Fitting an antibody to a mycobacterial terminase

The surface this antibody covers is mostly helical, with aromatic and aliphatic side chains set among arginines and glutamates. It belongs to a terminase from an unclassified Mycobacterium, possibly just one domain of that protein. All structures and effects on binding described here are computed, not measured.

The target: MTDSFEPPRRLGREAAAVFDRHAQRLYRDGLWPSANRELLAVFAETLVLYQAFWADIEEHGTLVSGRDGGLVKNPSLSGLQATRGDLIRLSRAIPLHPPARPGDATDYVDRLLSEVL

The starting antibody Fv: VH: EVQLVESGPALVKPTQTLTLTCSFSGFLADLFPLIISWIRQPPGKALEWLALIISAGDKEYITYSSSLKTRLTISKDTSKSQVVLTMTNMDPVDTATYYCARTGPVLLLYFNAFDLWGRGTLVTVSS VL: QPVLTQPPSASGTPGQRVTISCSGSSSIIGGGDVSWYQQVPGTAPKLLIYGNSLRPSGVPDRFSGSKSATSASLAISGLQSEDEADYYCAARDTSPTKTLVFGGGTKLTVL

A model of the two together, with the target as the first chain:
């Protein structure tokens, strides 16, 4: 059993925070010893990237000016969709979630978000 | 530009039901979970969280302040881009500025973090 | 007794470093995420810190957060006159309802 939440490699500041948050939750749920740390690191980086695409779309919209001034699809939409799919697959492979436990609202919220992302 | 605007009555009589609306614009709710809280602040006093709704696709999660849950209902009206809070049996101690606030996409899973707030609406409960 | 306890006031002079504490149980502080808000009187609160130590875009790095098992701390370095405001910590109660709780607030005065 390991009590260390150190990532398997160096992560950027935001990804390291995501890794640590999920590692602490997995530890509290008794899932940390069996969790795939390398995949958790990839998940953390992917979530940061997903959030970056989302932030770009929120700032600039789903249509942006192209080279000739006409409107084109924001390229971040494709990135958002791809990273969402990766997050769902990674969540299952780590795994991030225990079997559902009645009465634990934090677990229900985390599982709800995993199902809809 | 992403915005939240609270609306509702400025004056409510004791025992009446308060209905507050949080209107939002610039949200891409169909692409990202909508996460909205209501928070109130009595004049000169601390912030008090009231309710949270998370809405994504066909799924919702709602939770309330434990001390007020029997008086509160939160819901989303997707057709109007609104979240609605009702609070029953109003009392003068419920006089406060009521805020709606969002947990934005960069803050995913940090539900105690509100990166966008409405300007607030003062509700006075008096005869 | 409030679930999250902050000193009611704090003060400092321009250029100094000031810390504001937020005390609570190990289940709320140690096991949870702490956020911090600045509220200038008459305005809505503004998020300064989330996830114990992360800054949203637009918040200068002179604001920093940290925590231990029962205490969280907001530090403001290079204190400026516009930092005069009320400051609130927030965290989730670990009870079955998982309600969000704010601290009582700290009024920061810049002398």

Residues are numbered sequentially along each chain, not by an antibody scheme. Each variant is built on the best design so far, called the template, and compared with it.

The first variant changes heavy-chain phenylalanine 111 to arginine and light-chain leucine 54 to arginine, and predicted affinity falls. In the template, these residues rest against the target's Leu113 and Ala17, respectively. Both mutations put a charge where a nonpolar contact was, which may be costly, but the variant has no reliable modelled pose to confirm this.

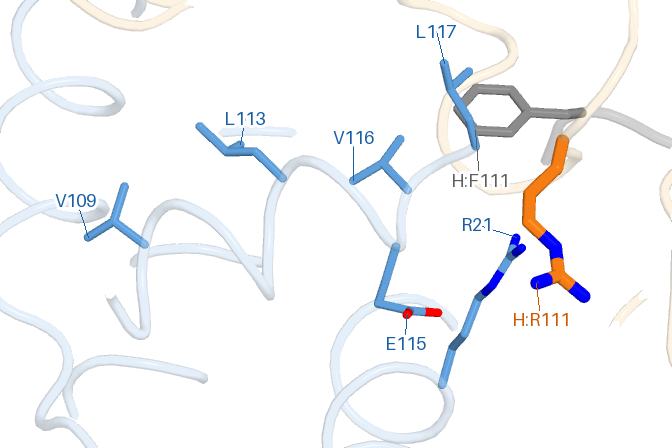
Heavy-chain phenylalanine 111 to arginine, with the old side chain gray, the new one orange, and target residues including Arg21 and Leu113 blue. Dashes in these pictures mark polar contacts in a single prediction; some don't hold up in repeat predictions, and the text doesn't count them.

Mutating heavy-chain leucine 31 to arginine and arginine 102 to tryptophan is predicted to diminish binding. Leu31 only grazes the target's Tyr50 and Leu77, while Arg102, in CDR-H3, forms a salt bridge with target Glu58. Tryptophan cannot replace that charge pairing. This is a plausible cause, although the variant's position on the target is uncertain.

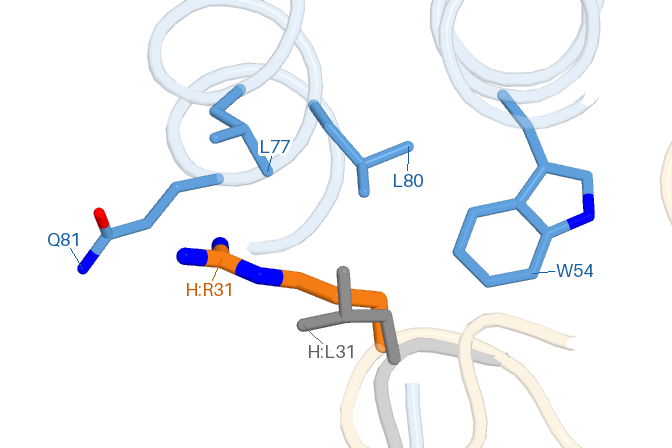
Heavy-chain leucine 31 to arginine near target Trp54, Leu77 and Leu80, with the variant laid onto the template's pose.

Heavy-chain leucine 109 to glutamate, combined with light-chain glycine 31 to aspartate and aspartate 33 to tyrosine, lowers predicted affinity. The template holds target Arg21 through a backbone hydrogen bond from Leu109 and a salt bridge from Asp33, while Gly31 brushes target Arg28. These mutations rearrange the charges facing those arginines, and no dependable pose emerges to show which one matters.

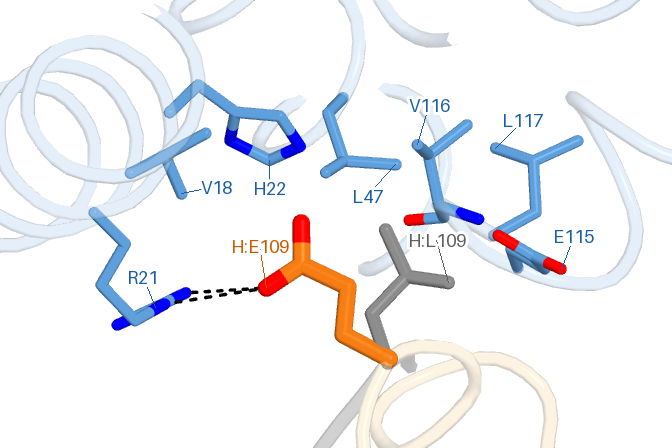
Heavy-chain leucine 109 to glutamate, with target Val18, Arg21, His22 and Leu47.

With light-chain aspartate 33 to glutamate and lysine 98 to serine, predicted affinity drops. Glutamate keeps the charge that pairs with target Arg21 but carries it on a longer arm, and Lys98 has no stable target contact to lose. The variant cannot be placed reliably, and the old contacts do not explain why.

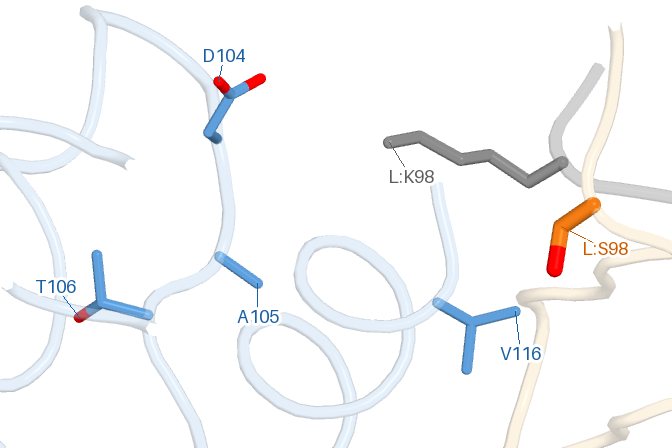
Light-chain lysine 98 to serine, with target Asp104, Ala105, Thr106 and Val116.

Changing heavy-chain proline 33 to serine and proline 105 to valine is predicted to weaken binding. Pro33, in CDR-H1, sits against target Leu113, and Pro105, in CDR-H3, against target Trp54 and Glu58. Proline stiffens a loop as well as providing a nonpolar surface, so both loops may loosen. The pose is too uncertain to check.

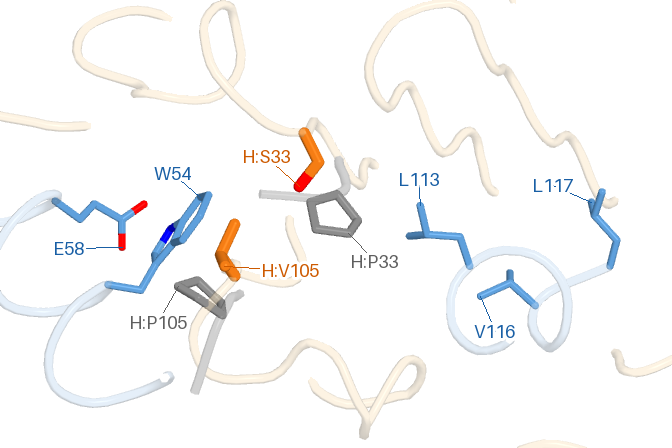
Heavy-chain proline 105 to valine and proline 33 to serine, with target Trp54, Glu58 and Leu113.

Predicted affinity declines with heavy-chain glutamate 60 to tyrosine and leucine 109 to valine. Glu60 makes no lasting contact, and Leu109 bonds to target Arg21 through its backbone, which valine also has. Neither contact accounts for the result, and the variant yields no trustworthy pose.

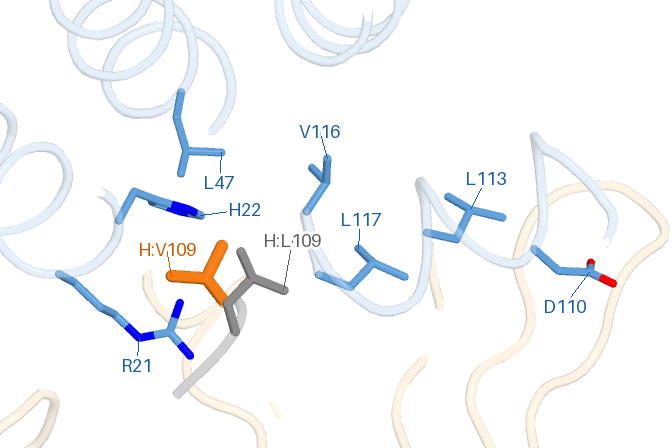
Heavy-chain leucine 109 to valine, with target Arg21, His22, Leu47 and Leu113.

Heavy-chain phenylalanine 32 to asparagine, paired with isoleucine 54 to tyrosine, is expected to diminish binding. Phe32 lies against the target's Tyr50 and Trp54, and Ile54 against its Leu113. A small polar amide is probably a poor substitute for a ring among aromatics, though the new arrangement is unresolved and either mutation could contribute.

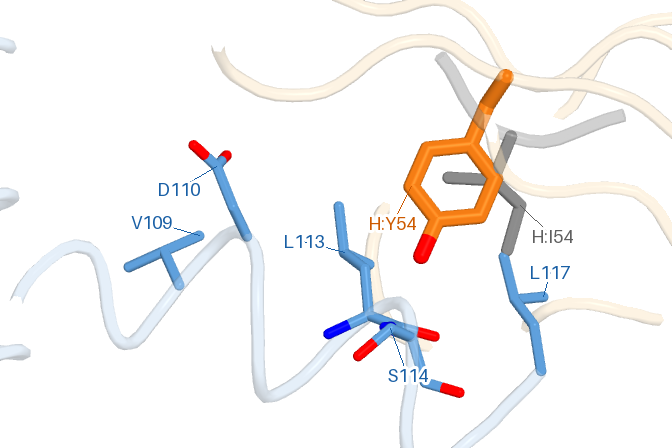
Heavy-chain isoleucine 54 to tyrosine, with target Val109, Leu113 and Leu117.

When heavy-chain leucine 108 goes to tyrosine and tyrosine 110 to arginine, predicted affinity falls. The template's Leu108 touches target Leu113, and its Tyr110 leans on target Arg21. Replacing that ring with another positive charge could cause repulsion, but there is no convincing pose to inspect.

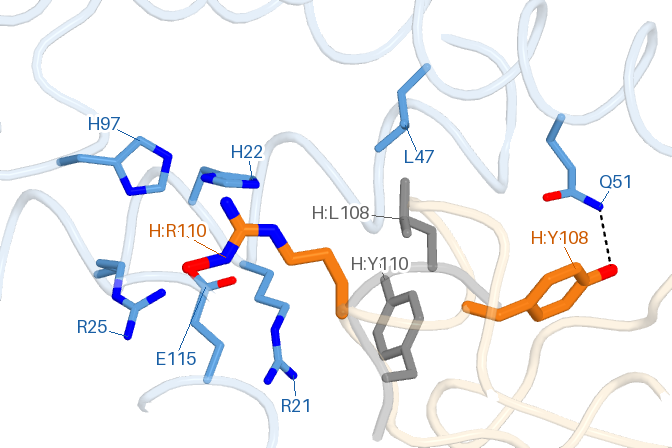
Heavy-chain leucine 108 to tyrosine and tyrosine 110 to arginine, with target Arg21, His22, Leu47 and Gln51.

Mutating heavy-chain glycine 57 to aspartate and tyrosine 110 to phenylalanine is predicted to boost binding. Gly57, in CDR-H2, has no regular partner, whereas Asp57 just reaches target Arg84, a complementary charge. Phe110 keeps the ring without its hydroxyl and touches target Arg21 more lightly. Elsewhere, light-chain Leu54 gains contact with target Glu14, while light-chain Arg92 comes close to the like charge of target Arg21. These mixed changes do not clearly explain the gain. This variant becomes the template.

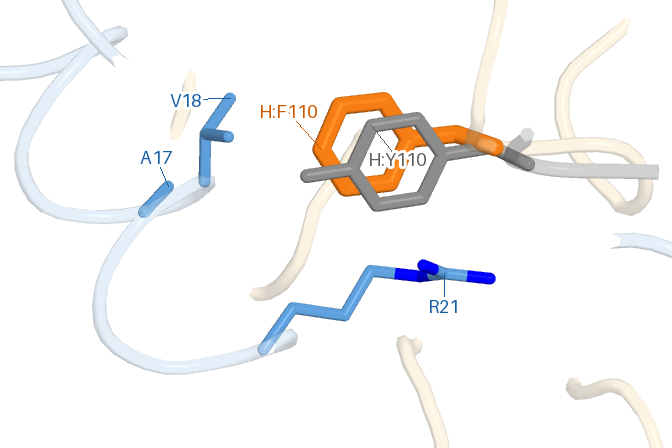
Heavy-chain tyrosine 110 to phenylalanine, with target Ala17, Val18 and Arg21.

Heavy-chain valine 106 to serine, together with light-chain glycine 31 to aspartate and aspartate 33 to tyrosine, raises predicted affinity. Val106 makes a backbone hydrogen bond to target Gln51. Ser106 instead bonds to the backbone of target Leu47 and nestles against target Tyr50 and Gln51, a setting that seems to suit a small polar group. On the light chain, Asp31 loses glycine's backbone bond to target Arg28. Tyr33 still lies against target Arg21, but trades the salt bridge for a hydrogen bond to target Gln24.

The pose also shifts. Heavy-chain Leu107 now meets target Glu14, Leu47 and Val48, while the heavy chain gives up some contacts with target Trp54, Ile57 and Glu58. The same light-chain pair accompanied a predicted loss earlier, with a different partner mutation and template, so its effect cannot be read on its own. All three mutations are carried forward.

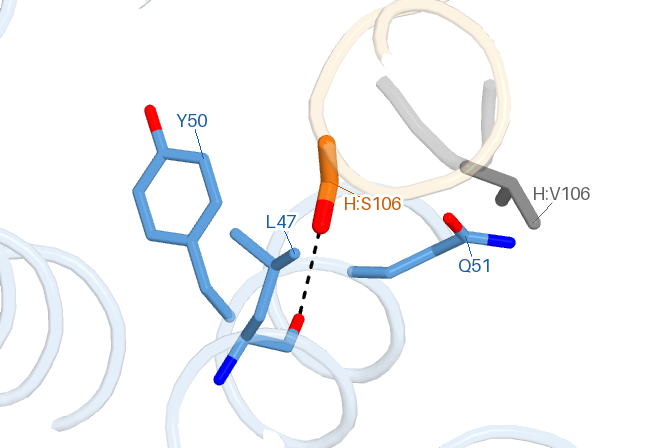
Heavy-chain valine 106 to serine, with target Leu47, Tyr50 and Gln51 and the old binder laid onto the new pose.

Heavy-chain alanine 29 to threonine plus isoleucine 54 to tyrosine leaves predicted affinity essentially unchanged. Neither residue at position 29 engages the target consistently. Ile54 fits against target Leu113 and Val116, whereas Tyr54 only skims Leu113, so the larger side chain buys no extra contact. The template stays.

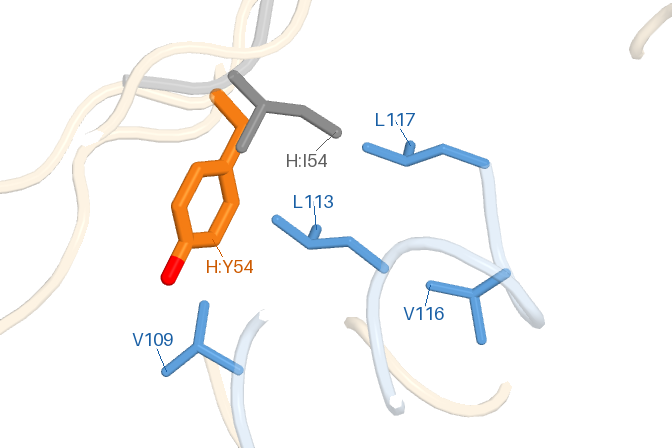
Heavy-chain isoleucine 54 to tyrosine, with target Val109, Leu113, Val116 and Leu117.

Predicted affinity rises with heavy-chain tyrosine 61 to lysine and threonine 103 to isoleucine. Tyr61 touches target Leu117, and Lys61 reaches both Leu117 and Leu113, probably by laying its flexible hydrocarbon stem along them. Position 103 has no persistent target contact before or after.

The antibody shifts again. Heavy-chain Phe32 leaves target Trp54 and Leu80 for Arg84 and Tyr108. Heavy-chain Leu31 takes up contact with that tryptophan, and heavy-chain Leu108 loses it. The gain may come from this repacking as much as from either new side chain, and both mutations join the template.

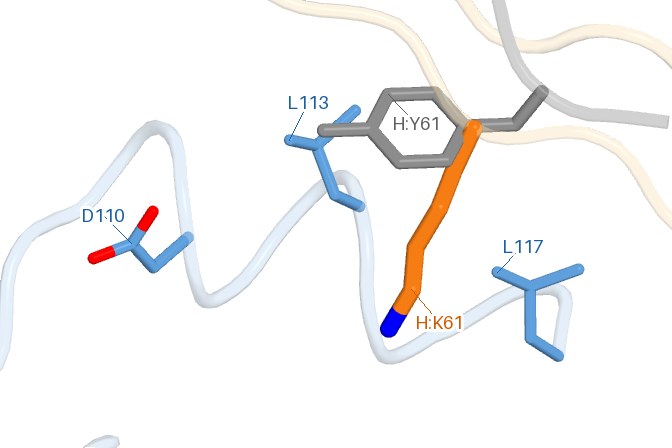
Heavy-chain tyrosine 61 to lysine, with target Asp110, Leu113 and Leu117.

Changing heavy-chain leucine 108 to isoleucine and phenylalanine 110 to proline is predicted to diminish binding sharply. Leu108 has only a glancing contact with target Gln51. Phe110, however, is by now surrounded by target Val18, Arg21, His22, Leu47 and Glu115, and makes a backbone hydrogen bond to that arginine. Proline removes the aromatic ring and constrains the backbone, making it the likelier cause, though the mutations are not separated and no reliable pose remains.

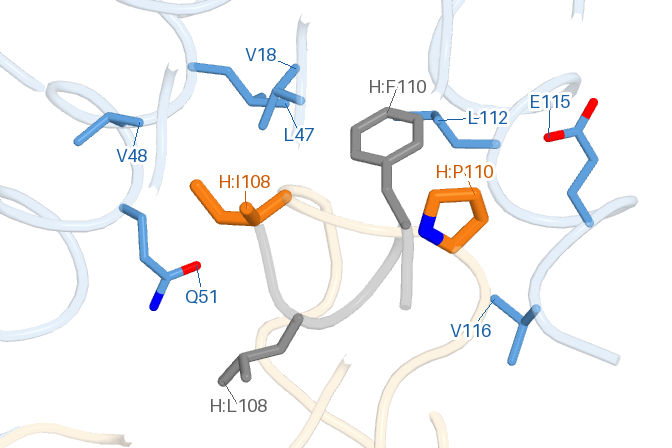
Heavy-chain phenylalanine 110 to proline and leucine 108 to isoleucine, with target Val18, Leu47, Gln51 and Glu115.

With heavy-chain isoleucine 54 to tyrosine and light-chain lysine 98 to serine, predicted affinity falls steeply. Tyr54 keeps isoleucine's contact with target Leu113 but loses Val116, and the short Ser98 hardly reaches target Leu117, where lysine rested. Heavy-chain Phe32 swings from target Arg84, Tyr108 and Val109 back to Trp54. Heavy-chain Leu31 gains contact with target Leu80 and a backbone bond to Arg84, apparently not enough to compensate.

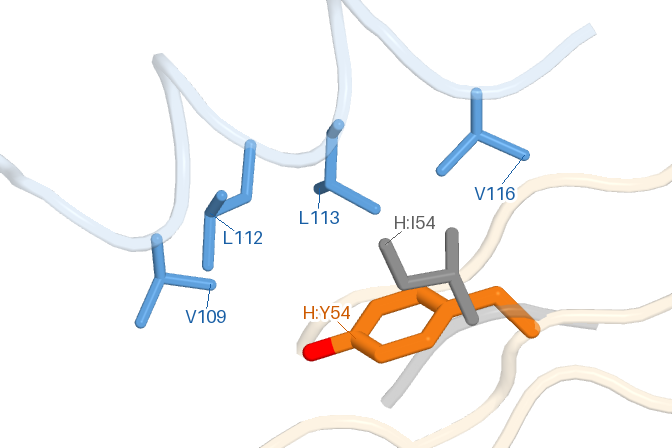
Heavy-chain isoleucine 54 to tyrosine, with target Val109, Leu112, Leu113 and Val116.

Heavy-chain isoleucine 54 to tyrosine, with light-chain threonine 97 to serine and threonine 99 to tyrosine, also brings a large fall in predicted affinity. Neither light-chain position holds a target contact, before or after. Tyr54 touches target Leu113 and Leu117 but again misses Val116, and heavy-chain Phe32 exchanges target Tyr108, Val109 and Leu112 for Trp54. This recurring pattern suggests that tyrosine disturbs the current packing. Its cost probably depends on context, since an earlier template tolerated it, and it never appears alone. The template is unchanged.

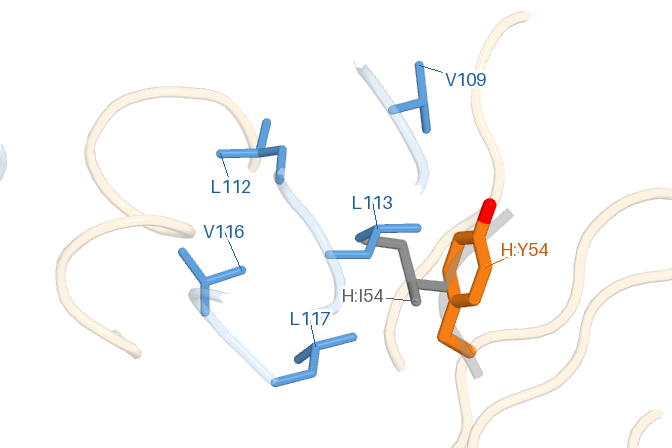
Heavy-chain isoleucine 54 to tyrosine, with target Leu112, Leu113, Val116 and Leu117.

The best design overall carries heavy-chain Asp57, Lys61, Ile103, Ser106 and Phe110, along with light-chain Asp31 and Tyr33. It is predicted to bind far better than the starting antibody, with a confidently modelled interface.

Its sequence: VH: EVQLVESGPALVKPTQTLTLTCSFSGFLADLFPLIISWIRQPPGKALEWLALIISADDKEKITYSSSLKTRLTISKDTSKSQVVLTMTNMDPVDTATYYCARIGPSLLLFFNAFDLWGRGTLVTVSS VL: QPVLTQPPSASGTPGQRVTISCSGSSSIIGDGYVSWYQQVPGTAPKLLIYGNSLRPSGVPDRFSGSKSATSASLAISGLQSEDEADYYCAARDTSPTKTLVFGGGTKLTVL

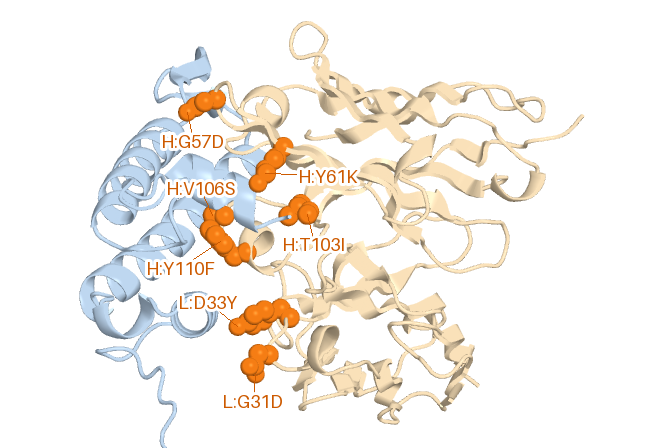
The whole final complex, with the target pale blue, the antibody pale orange, and side chains that differ from the start as orange spheres.

For this target, the predictions favor nonpolar packing supported by matched charges. On the heavy chain, that means phenylalanine at 110 among target Val18, Arg21, His22 and Leu47, with Phe111 and Leu107 alongside, and phenylalanine at 32 against target Tyr108, Val109 and Leu112. Heavy-chain Phe27, Leu31 and Pro105 cover target Trp54, and a small serine at 106 bonds to the backbone of target Leu47. The target's tail of Leu113, Val116 and Leu117 seems to suit aliphatic surfaces, supplied by heavy-chain Ile54 and the stems of heavy-chain Lys61 and light-chain Lys98.

The favored charge pairs are heavy-chain Arg102 with target Glu58, Asp57 with target Arg84, and Lys59 with target Asp107 and Asp110. Target Arg21 can be met by aromatic rings, including light-chain Tyr33, without a salt bridge. Since mutations come in groups, the cautions are inferences: the predictions lean against arginine or proline at heavy-chain 110, tyrosine at heavy-chain 54, and polar or charged replacements for the nonpolar residues that rest on the target.